Side-chain swaps in a nanobody designed against an AcrIC5-like domain-containing protein

Target, AcrIC5-like domain-containing protein: MKRFNEEFEINQDLMDTIASYMDDDKREHVHFELAPCTCEEFIRRYLELDPDFEDLLYQEFGIEV

Starting nanobody, numbered sequentially along the chain: QVQLQESGGGLVQAGGSLRLSCAASGSSVSDNLLGWYRQAPGKQRELVAAIRRSGNPIYANSVKGRFTISRDNAANTVYLQMNSLKPEDTAVYYCNVIVIKGLGDADNYWGQGTQVTVSS

Computed backbone of the complex, before any changes:
């Protein structure tokens, strides 16, 4: 079980893959709202707009928020 | 690398209209996120309107129905049409381009700002 940590900031391929599963409109909304920010800050805010994505993170990537 | 030039600000009476323009160079407006922010004296900068790469807009609640964001890809320019202006719309308006590099990783580019003053 993986948690949010600095590994996400380093592993760009993982981050790009996770981004590809996100809703485009919501992902861009978070960019307008927060960027620049850390990947952890981004994903936590995104989950507020798309709570079901938390289950996808666990099921597809083994990541627990 | 990205340069932004705002124009169209000025003094207008309440109920009037203005159209702001933001000409971009060094990056295409259709490939990036563009928005208009404003900052009144003593207040924090706030998002007014933004346009997603799809063209789907975002508006602050205070301007919905009065302001319209649009872009002209051929002219590489973004516009803010401001109708039914109120004194509380008085602020410096800034054009912003967000060049996305990853989740949360972005370069923000800002114009110099254009003053909008709405008199009663």
């Amino acid at each position: 079980m993986k948690r949010f940590n600095e590994e996400f900031e380093i592993n760009q391929d993982l981050m790009d893959t996770i981004a590809s599963y996100m809703d485009d409109d919501k992902r861009e909304h978070v960019h307008f709202e927060l960027a620049p920010c850390t990947c952890e800050e981004f994903i936590r805010r995104y989950l507020e707009l798309d709570p079901d994505f938390e289950d996808l993170l666990y099921q597809e990537f083994g990541i627990e928020v | 690398q990205v340069q932004l030039q705002e124009s169209g600000g000025g003094l207008v009476q309440a109920g009037g209209s203005l159209r702001l323009s933001c000409a971009a160079s060094g990056s295409s407006v259709s490939d990036n996120l563009l928005g208009w922010y404003r900052q009144a004296p003593g207040k924090q900068r706030e998002l007014v309107a933004a346009i997603r790469r799809s063209g789907n807009p975002i508006y602050a609640n205070s301007v919905k129905g009065r302001f319209t964001i649009s872009r002209d890809n051929a002219a590489n320019t973004v516009y803010l049409q401001m109708n039914s202006l109120k004194p509380e719309d008085t602020a410096v308006y800034y054009c912003n381009v967000i060049v996305i590099k990853g989740l949360g990783d972005a370069d923000n580019y800002w114009g110099q700002g254009t003053q909008v003053t709405v008199s009663s």

All structures and outcomes came from computational prediction, and none was measured in an assay.

The first variant changed arginine 53 to histidine in the binder's CDR2. The arginine had a salt bridge and a backbone hydrogen bond to target Glu28, but lay near the like-charged target Arg27. Following the swap, predicted binding was essentially unaltered, so the parent sequence, meaning the best design so far, was retained. His53 hydrogen-bonded to Glu28 and rested against it, and reduced repulsion may have offset the lost salt bridge.

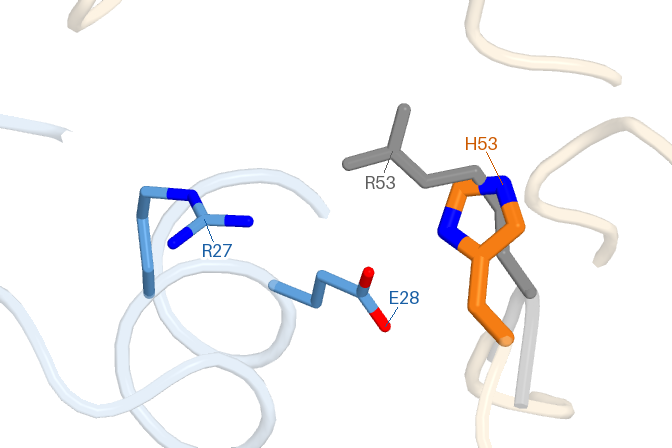
Arginine 53 (gray) to histidine (orange), with target Arg27 and Glu28 (blue). Here and below, any dashes link polar atoms that lie close in one sampled model; the description keeps to bonds found in a majority of the models.

Leucine 33 to lysine in CDR1 was paired with glycine 102 to asparagine in CDR3. Leu33 had lain against target Glu28 and Phe32, while the Gly102 backbone hydrogen-bonded to target His31. Set against the parent sequence, this variant was a weaker predicted binder. It could not be placed reliably, perhaps because a charge suited the aromatic Phe32 surface poorly.

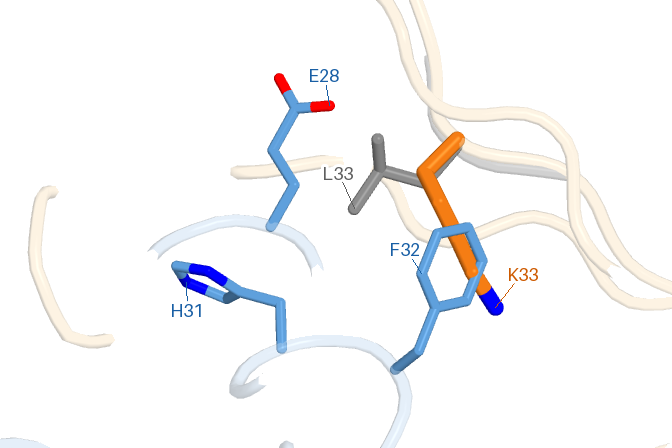
Leucine 33 to lysine, overlaid on the parent pose, with target Glu28, His31 and Phe32.

Leucine 34 to tyrosine in CDR1 accompanied isoleucine 98 to leucine in CDR3. Ile98 had packed against target Phe32, which Leu34 only grazed. The pair raised predicted affinity and was carried forward. Both positions kept their contacts. Elsewhere, binder Leu103 reached target Cys39, the binder's Gly104 backbone bonded to target His31, and binder Asn108 lost a hydrogen bond to target Ala35, suggesting that CDR3 had resettled.

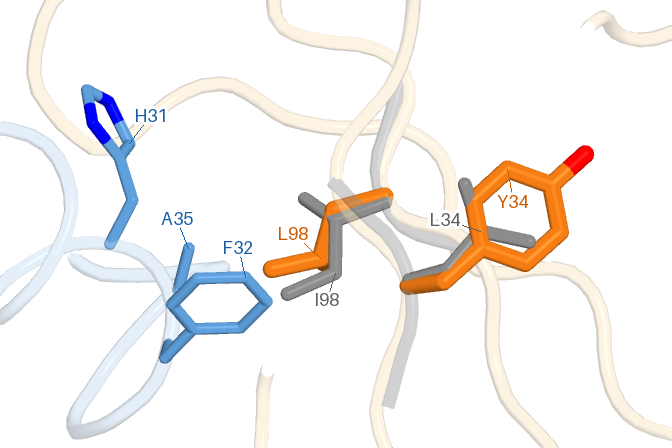
Isoleucine 98 to leucine and leucine 34 to tyrosine, with target His31, Phe32 and Ala35.

In CDR3, glycine 104 to arginine came with aspartate 105 to glutamine. The Gly104 backbone had hydrogen-bonded to target His31 and Cys37, whereas Asp105 merely brushed Cys37. Following these swaps, predicted binding was greatly reduced. No dependable complex emerged, possibly because arginine was too large for such a close backbone approach.

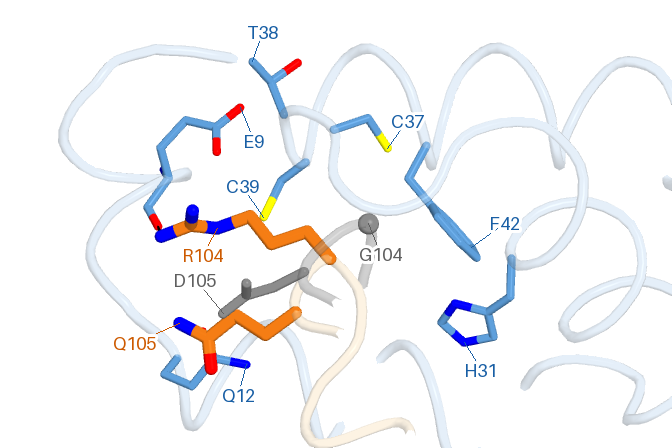
Glycine 104 to arginine and aspartate 105 to glutamine, with target His31, Cys37 and Phe42.

Isoleucine 100 to glutamine altered a CDR3 residue that had rested on target His31. Compared with the parent sequence, this variant was predicted to be a far weaker binder. Its placement was uncertain, but the result suggested that His31 was better covered by a nonpolar side chain than by an amide.

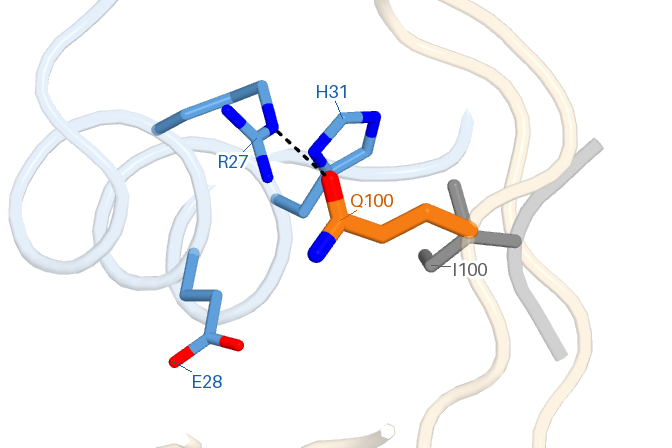
Isoleucine 100 to glutamine, with target Arg27, Glu28 and His31.

Isoleucine 51 to phenylalanine and arginine 52 to serine were combined in CDR2. Ile51 had scarcely met target Phe32, while Arg52 lay against target Asp25 and Glu28, forming a salt bridge with Asp25 and a hydrogen bond to its backbone. The swaps sharply lowered predicted affinity. The binding geometry was unresolved, and the loss of charge pairing was one plausible cause.

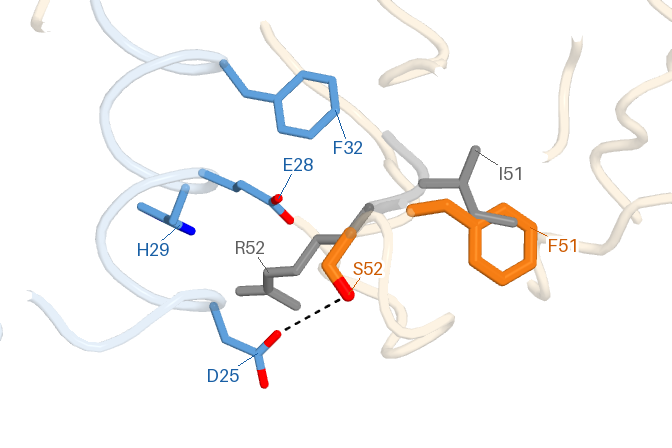
Arginine 52 to serine and isoleucine 51 to phenylalanine, with target Asp25, Glu28 and Phe32.

Arginine 52 to threonine, together with leucine 98 to isoleucine, changed the binder's partners for target Asp25 and Phe32, respectively. After these swaps, modelled binding was reduced. Thr52 and binder Ser54 hydrogen-bonded to Asp25, but the salt bridge was gone. Ile98 still met Phe32, while binder Leu103 left target Cys39. Either loss could have mattered.

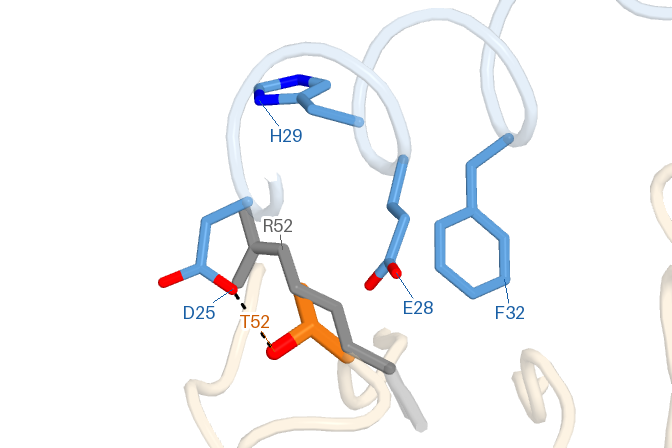
Arginine 52 to threonine, with target Asp25, Glu28, His29 and Phe32.

Isoleucine 100 to threonine and glycine 102 to tyrosine replaced two binder residues that had touched target His31, through side chain and backbone respectively. Relative to the parent sequence, the variant was a much weaker predicted binder. It had no trustworthy pose. Threonine may have been too polar, or the loop may have needed glycine's flexibility.

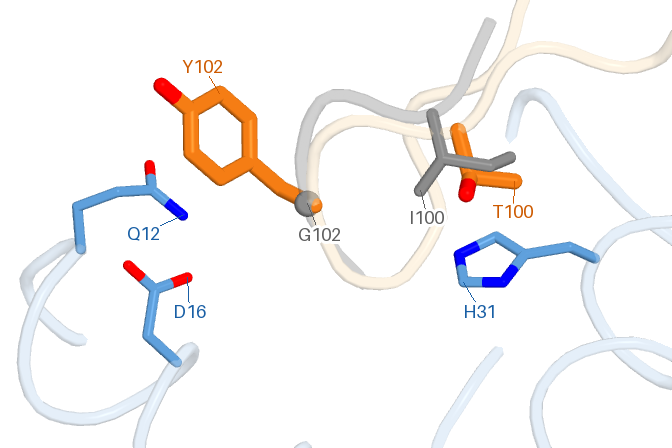
Glycine 102 to tyrosine and isoleucine 100 to threonine, with target Gln12, Asp16 and His31.

Leucine 98 to tyrosine and isoleucine 100 to leucine exchanged the side chains covering target Phe32 and His31. Their effect was to lower predicted affinity. Tyr98 additionally reached His31, Leu100 reached target Arg27, and binder Arg53 gained a salt bridge to target Asp24. However, binder Arg52 lost its salt bridge and hydrogen bond to target Asp25, and binder Ile58 left target His29. The added bulk may have displaced CDR2.

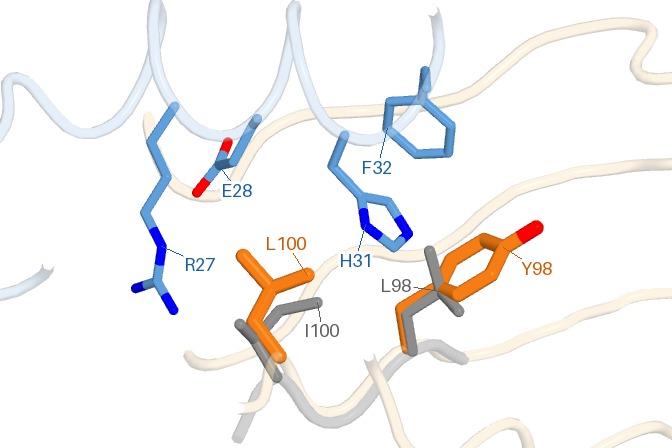
Leucine 98 to tyrosine and isoleucine 100 to leucine, with the parent overlaid on the new pose beside target Arg27, His31 and Phe32.

Isoleucine 100 to tyrosine was joined by glycine 104 to phenylalanine. Both original residues had contacted target His31, and Gly104 also bonded to the backbone of target Cys37. Following the swaps, predicted binding fell steeply. No reliable arrangement was found, and either ring could have crowded the interface.

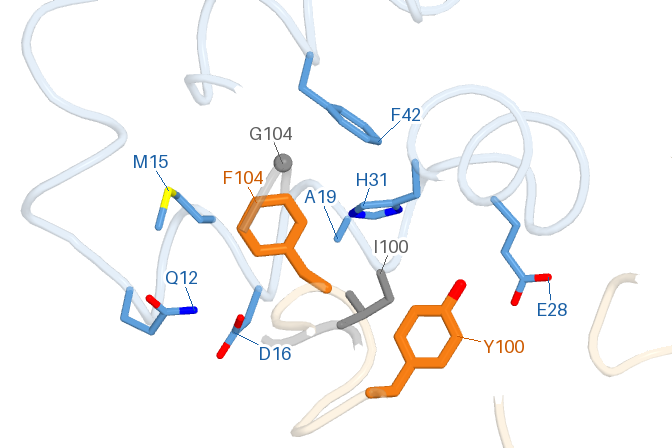
Glycine 104 to phenylalanine and isoleucine 100 to tyrosine, overlaid on the parent pose, with target Met15, His31 and Phe42.

Isoleucine 100 to tyrosine, beside target His31, was also combined with leucine 103 to methionine. Leu103 in CDR3 had nestled among target Ala19, Met22, Arg27, Cys39, Phe42 and Ile43. Against the parent sequence, this variant was a far weaker binder in the prediction. Its contacts could not be assigned. Methionine may have fitted this largely hydrophobic pocket less well, although the tyrosine alone might have been responsible.

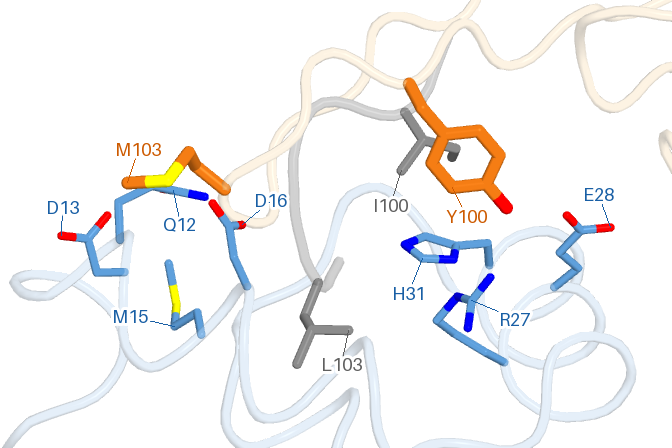
Leucine 103 to methionine and isoleucine 100 to tyrosine, overlaid on the parent pose, with target Met15, Arg27 and His31.

Isoleucine 100 to valine came with asparagine 108 to proline, also in CDR3. Ile100 had covered target His31, and Asn108 skimmed target Ala35 and Pro36. Together they raised predicted affinity, and both entered the parent sequence. Val100 stayed on His31, which binder Leu98 now also touched, while Pro108 only grazed Pro36. A smaller nonpolar side chain or a stiffer loop could have improved the fit.

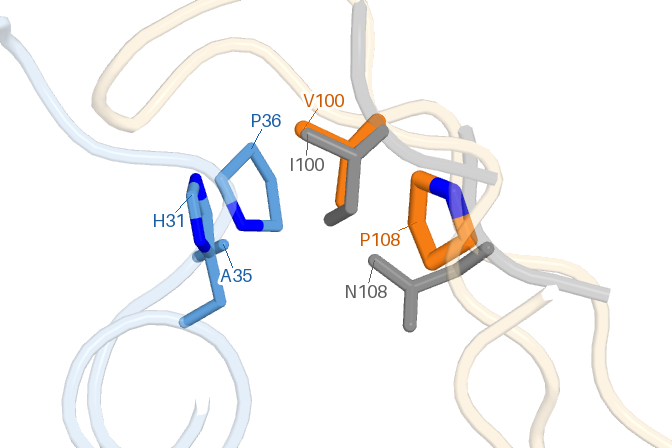
Isoleucine 100 to valine and asparagine 108 to proline, with target His31, Ala35 and Pro36.

Arginine 52 to lysine and asparagine 56 to lysine changed two CDR2 residues that had hydrogen-bonded to target Asp25. Following these swaps, predicted binding was reduced. Lys56 formed a salt bridge with Asp25, but position 52 lost its own, along with its packing against target Glu28. Positive charge alone apparently could not replace arginine's broad guanidinium group.

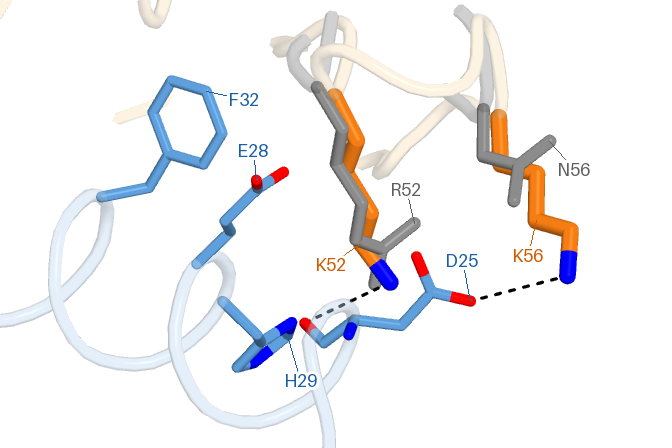
Arginine 52 to lysine and asparagine 56 to lysine, with target Asp25 and Glu28.

Leucine 98 to isoleucine was made alone, where the leucine had touched target His31 and Phe32. Set against the parent sequence, the variant was a much weaker predicted binder. Ile98 retained only Phe32. Because the two residues are isomers, shape probably mattered, with branching next to the backbone fitting less well.

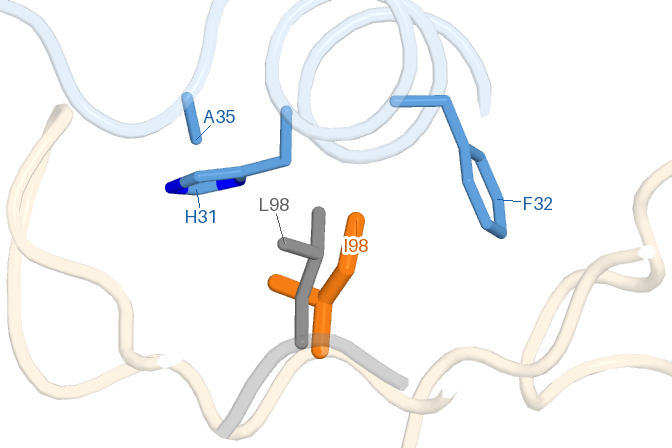
Leucine 98 to isoleucine, with target His31, Phe32 and Ala35.

Alanine 50 to valine and isoleucine 58 to serine were paired in CDR2. Both original residues had lain against target Phe32, and Ile58 also met target His29. The combination greatly lowered predicted affinity. The nanobody could not be positioned with confidence. Valine may have crowded Phe32, or serine may have left it uncovered.

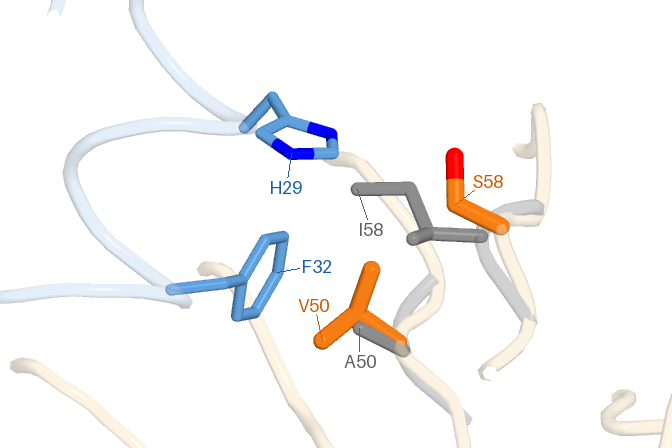
Isoleucine 58 to serine and alanine 50 to valine, overlaid on the parent pose, with target His29 and Phe32.

Leucine 98 to asparagine again changed the binder side chain spanning target His31 and Phe32. After this swap, computed binding was severely reduced. No credible pose remained, plausibly because burying a polar amide against these rings was costly.

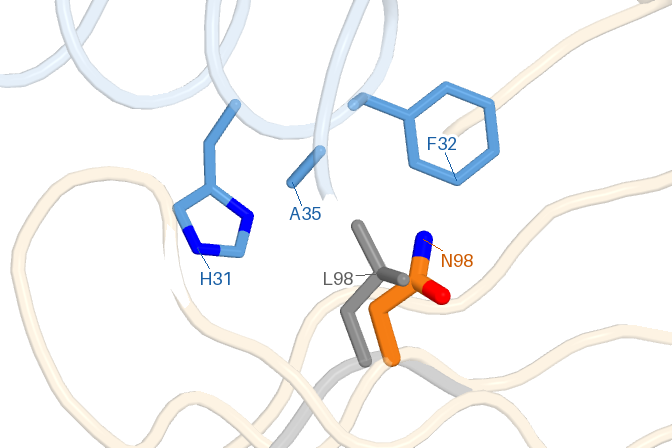
Leucine 98 to asparagine, with target His31, Phe32 and Ala35.

Glycine 104 to alanine added a methyl group where the binder's backbone had bonded to target His31 and Cys37. Compared with the parent sequence, this variant was a stronger predicted binder, and it was kept. Ala104 preserved the Cys37 bond and packed against target Cys37, Cys39 and Phe42, probably filling a small hydrophobic gap. Binder Leu103 traded target Arg27 for Met15 and took over backbone bonding to His31 from binder positions 102 and 104.

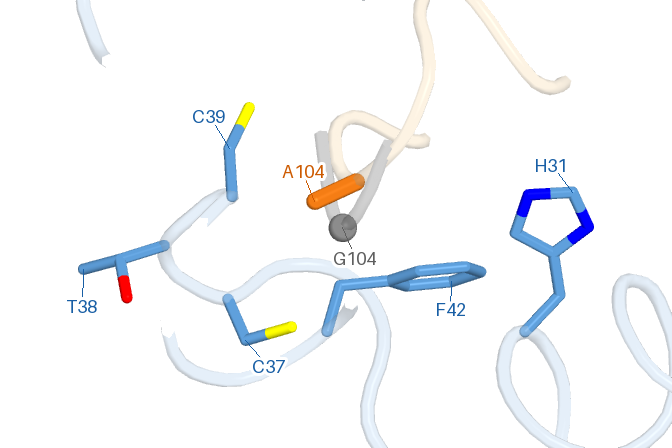
Glycine 104 to alanine, with target His31, Cys37, Cys39 and Phe42.

The best design overall carried Tyr34, Leu98, Val100, Ala104 and Pro108. Its interface was modelled confidently, and it was predicted to bind far better than the starting nanobody.

Final sequence: QVQLQESGGGLVQAGGSLRLSCAASGSSVSDNLYGWYRQAPGKQRELVAAIRRSGNPIYANSVKGRFTISRDNAANTVYLQMNSLKPEDTAVYYCNVLVVKGLADADPYWGQGTQVTVSS

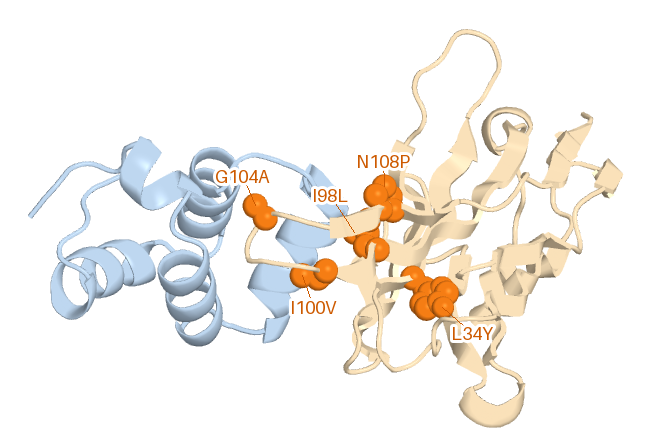
The final complex, with the target pale blue, the binder pale orange and side chains that differ from the start as orange spheres.

The predictions favored nonpolar side chains around target His31 and Phe32, supplied by binder Leu33, Ala50, Ile58, Leu98 and Val100, with framework Tyr37 hydrogen-bonding to the Phe32 backbone. Single swaps supported leucine over isoleucine or asparagine at position 98, whereas the contributions of Tyr34, Val100 and Pro108 were never isolated. Binder Leu103 and a small Ala104 suited the pocket around target Cys39 and Phe42, and binder Arg52 with Asn56 suited target Asp25, while position 53 accepted arginine or histidine. The predictions disfavored polar residues at positions 98 and 100. On the less direct evidence of paired swaps, they also disfavored aromatic rings at those positions, large residues at 104, polar residues at 33 or 58, and replacement of Arg52 or Gly102.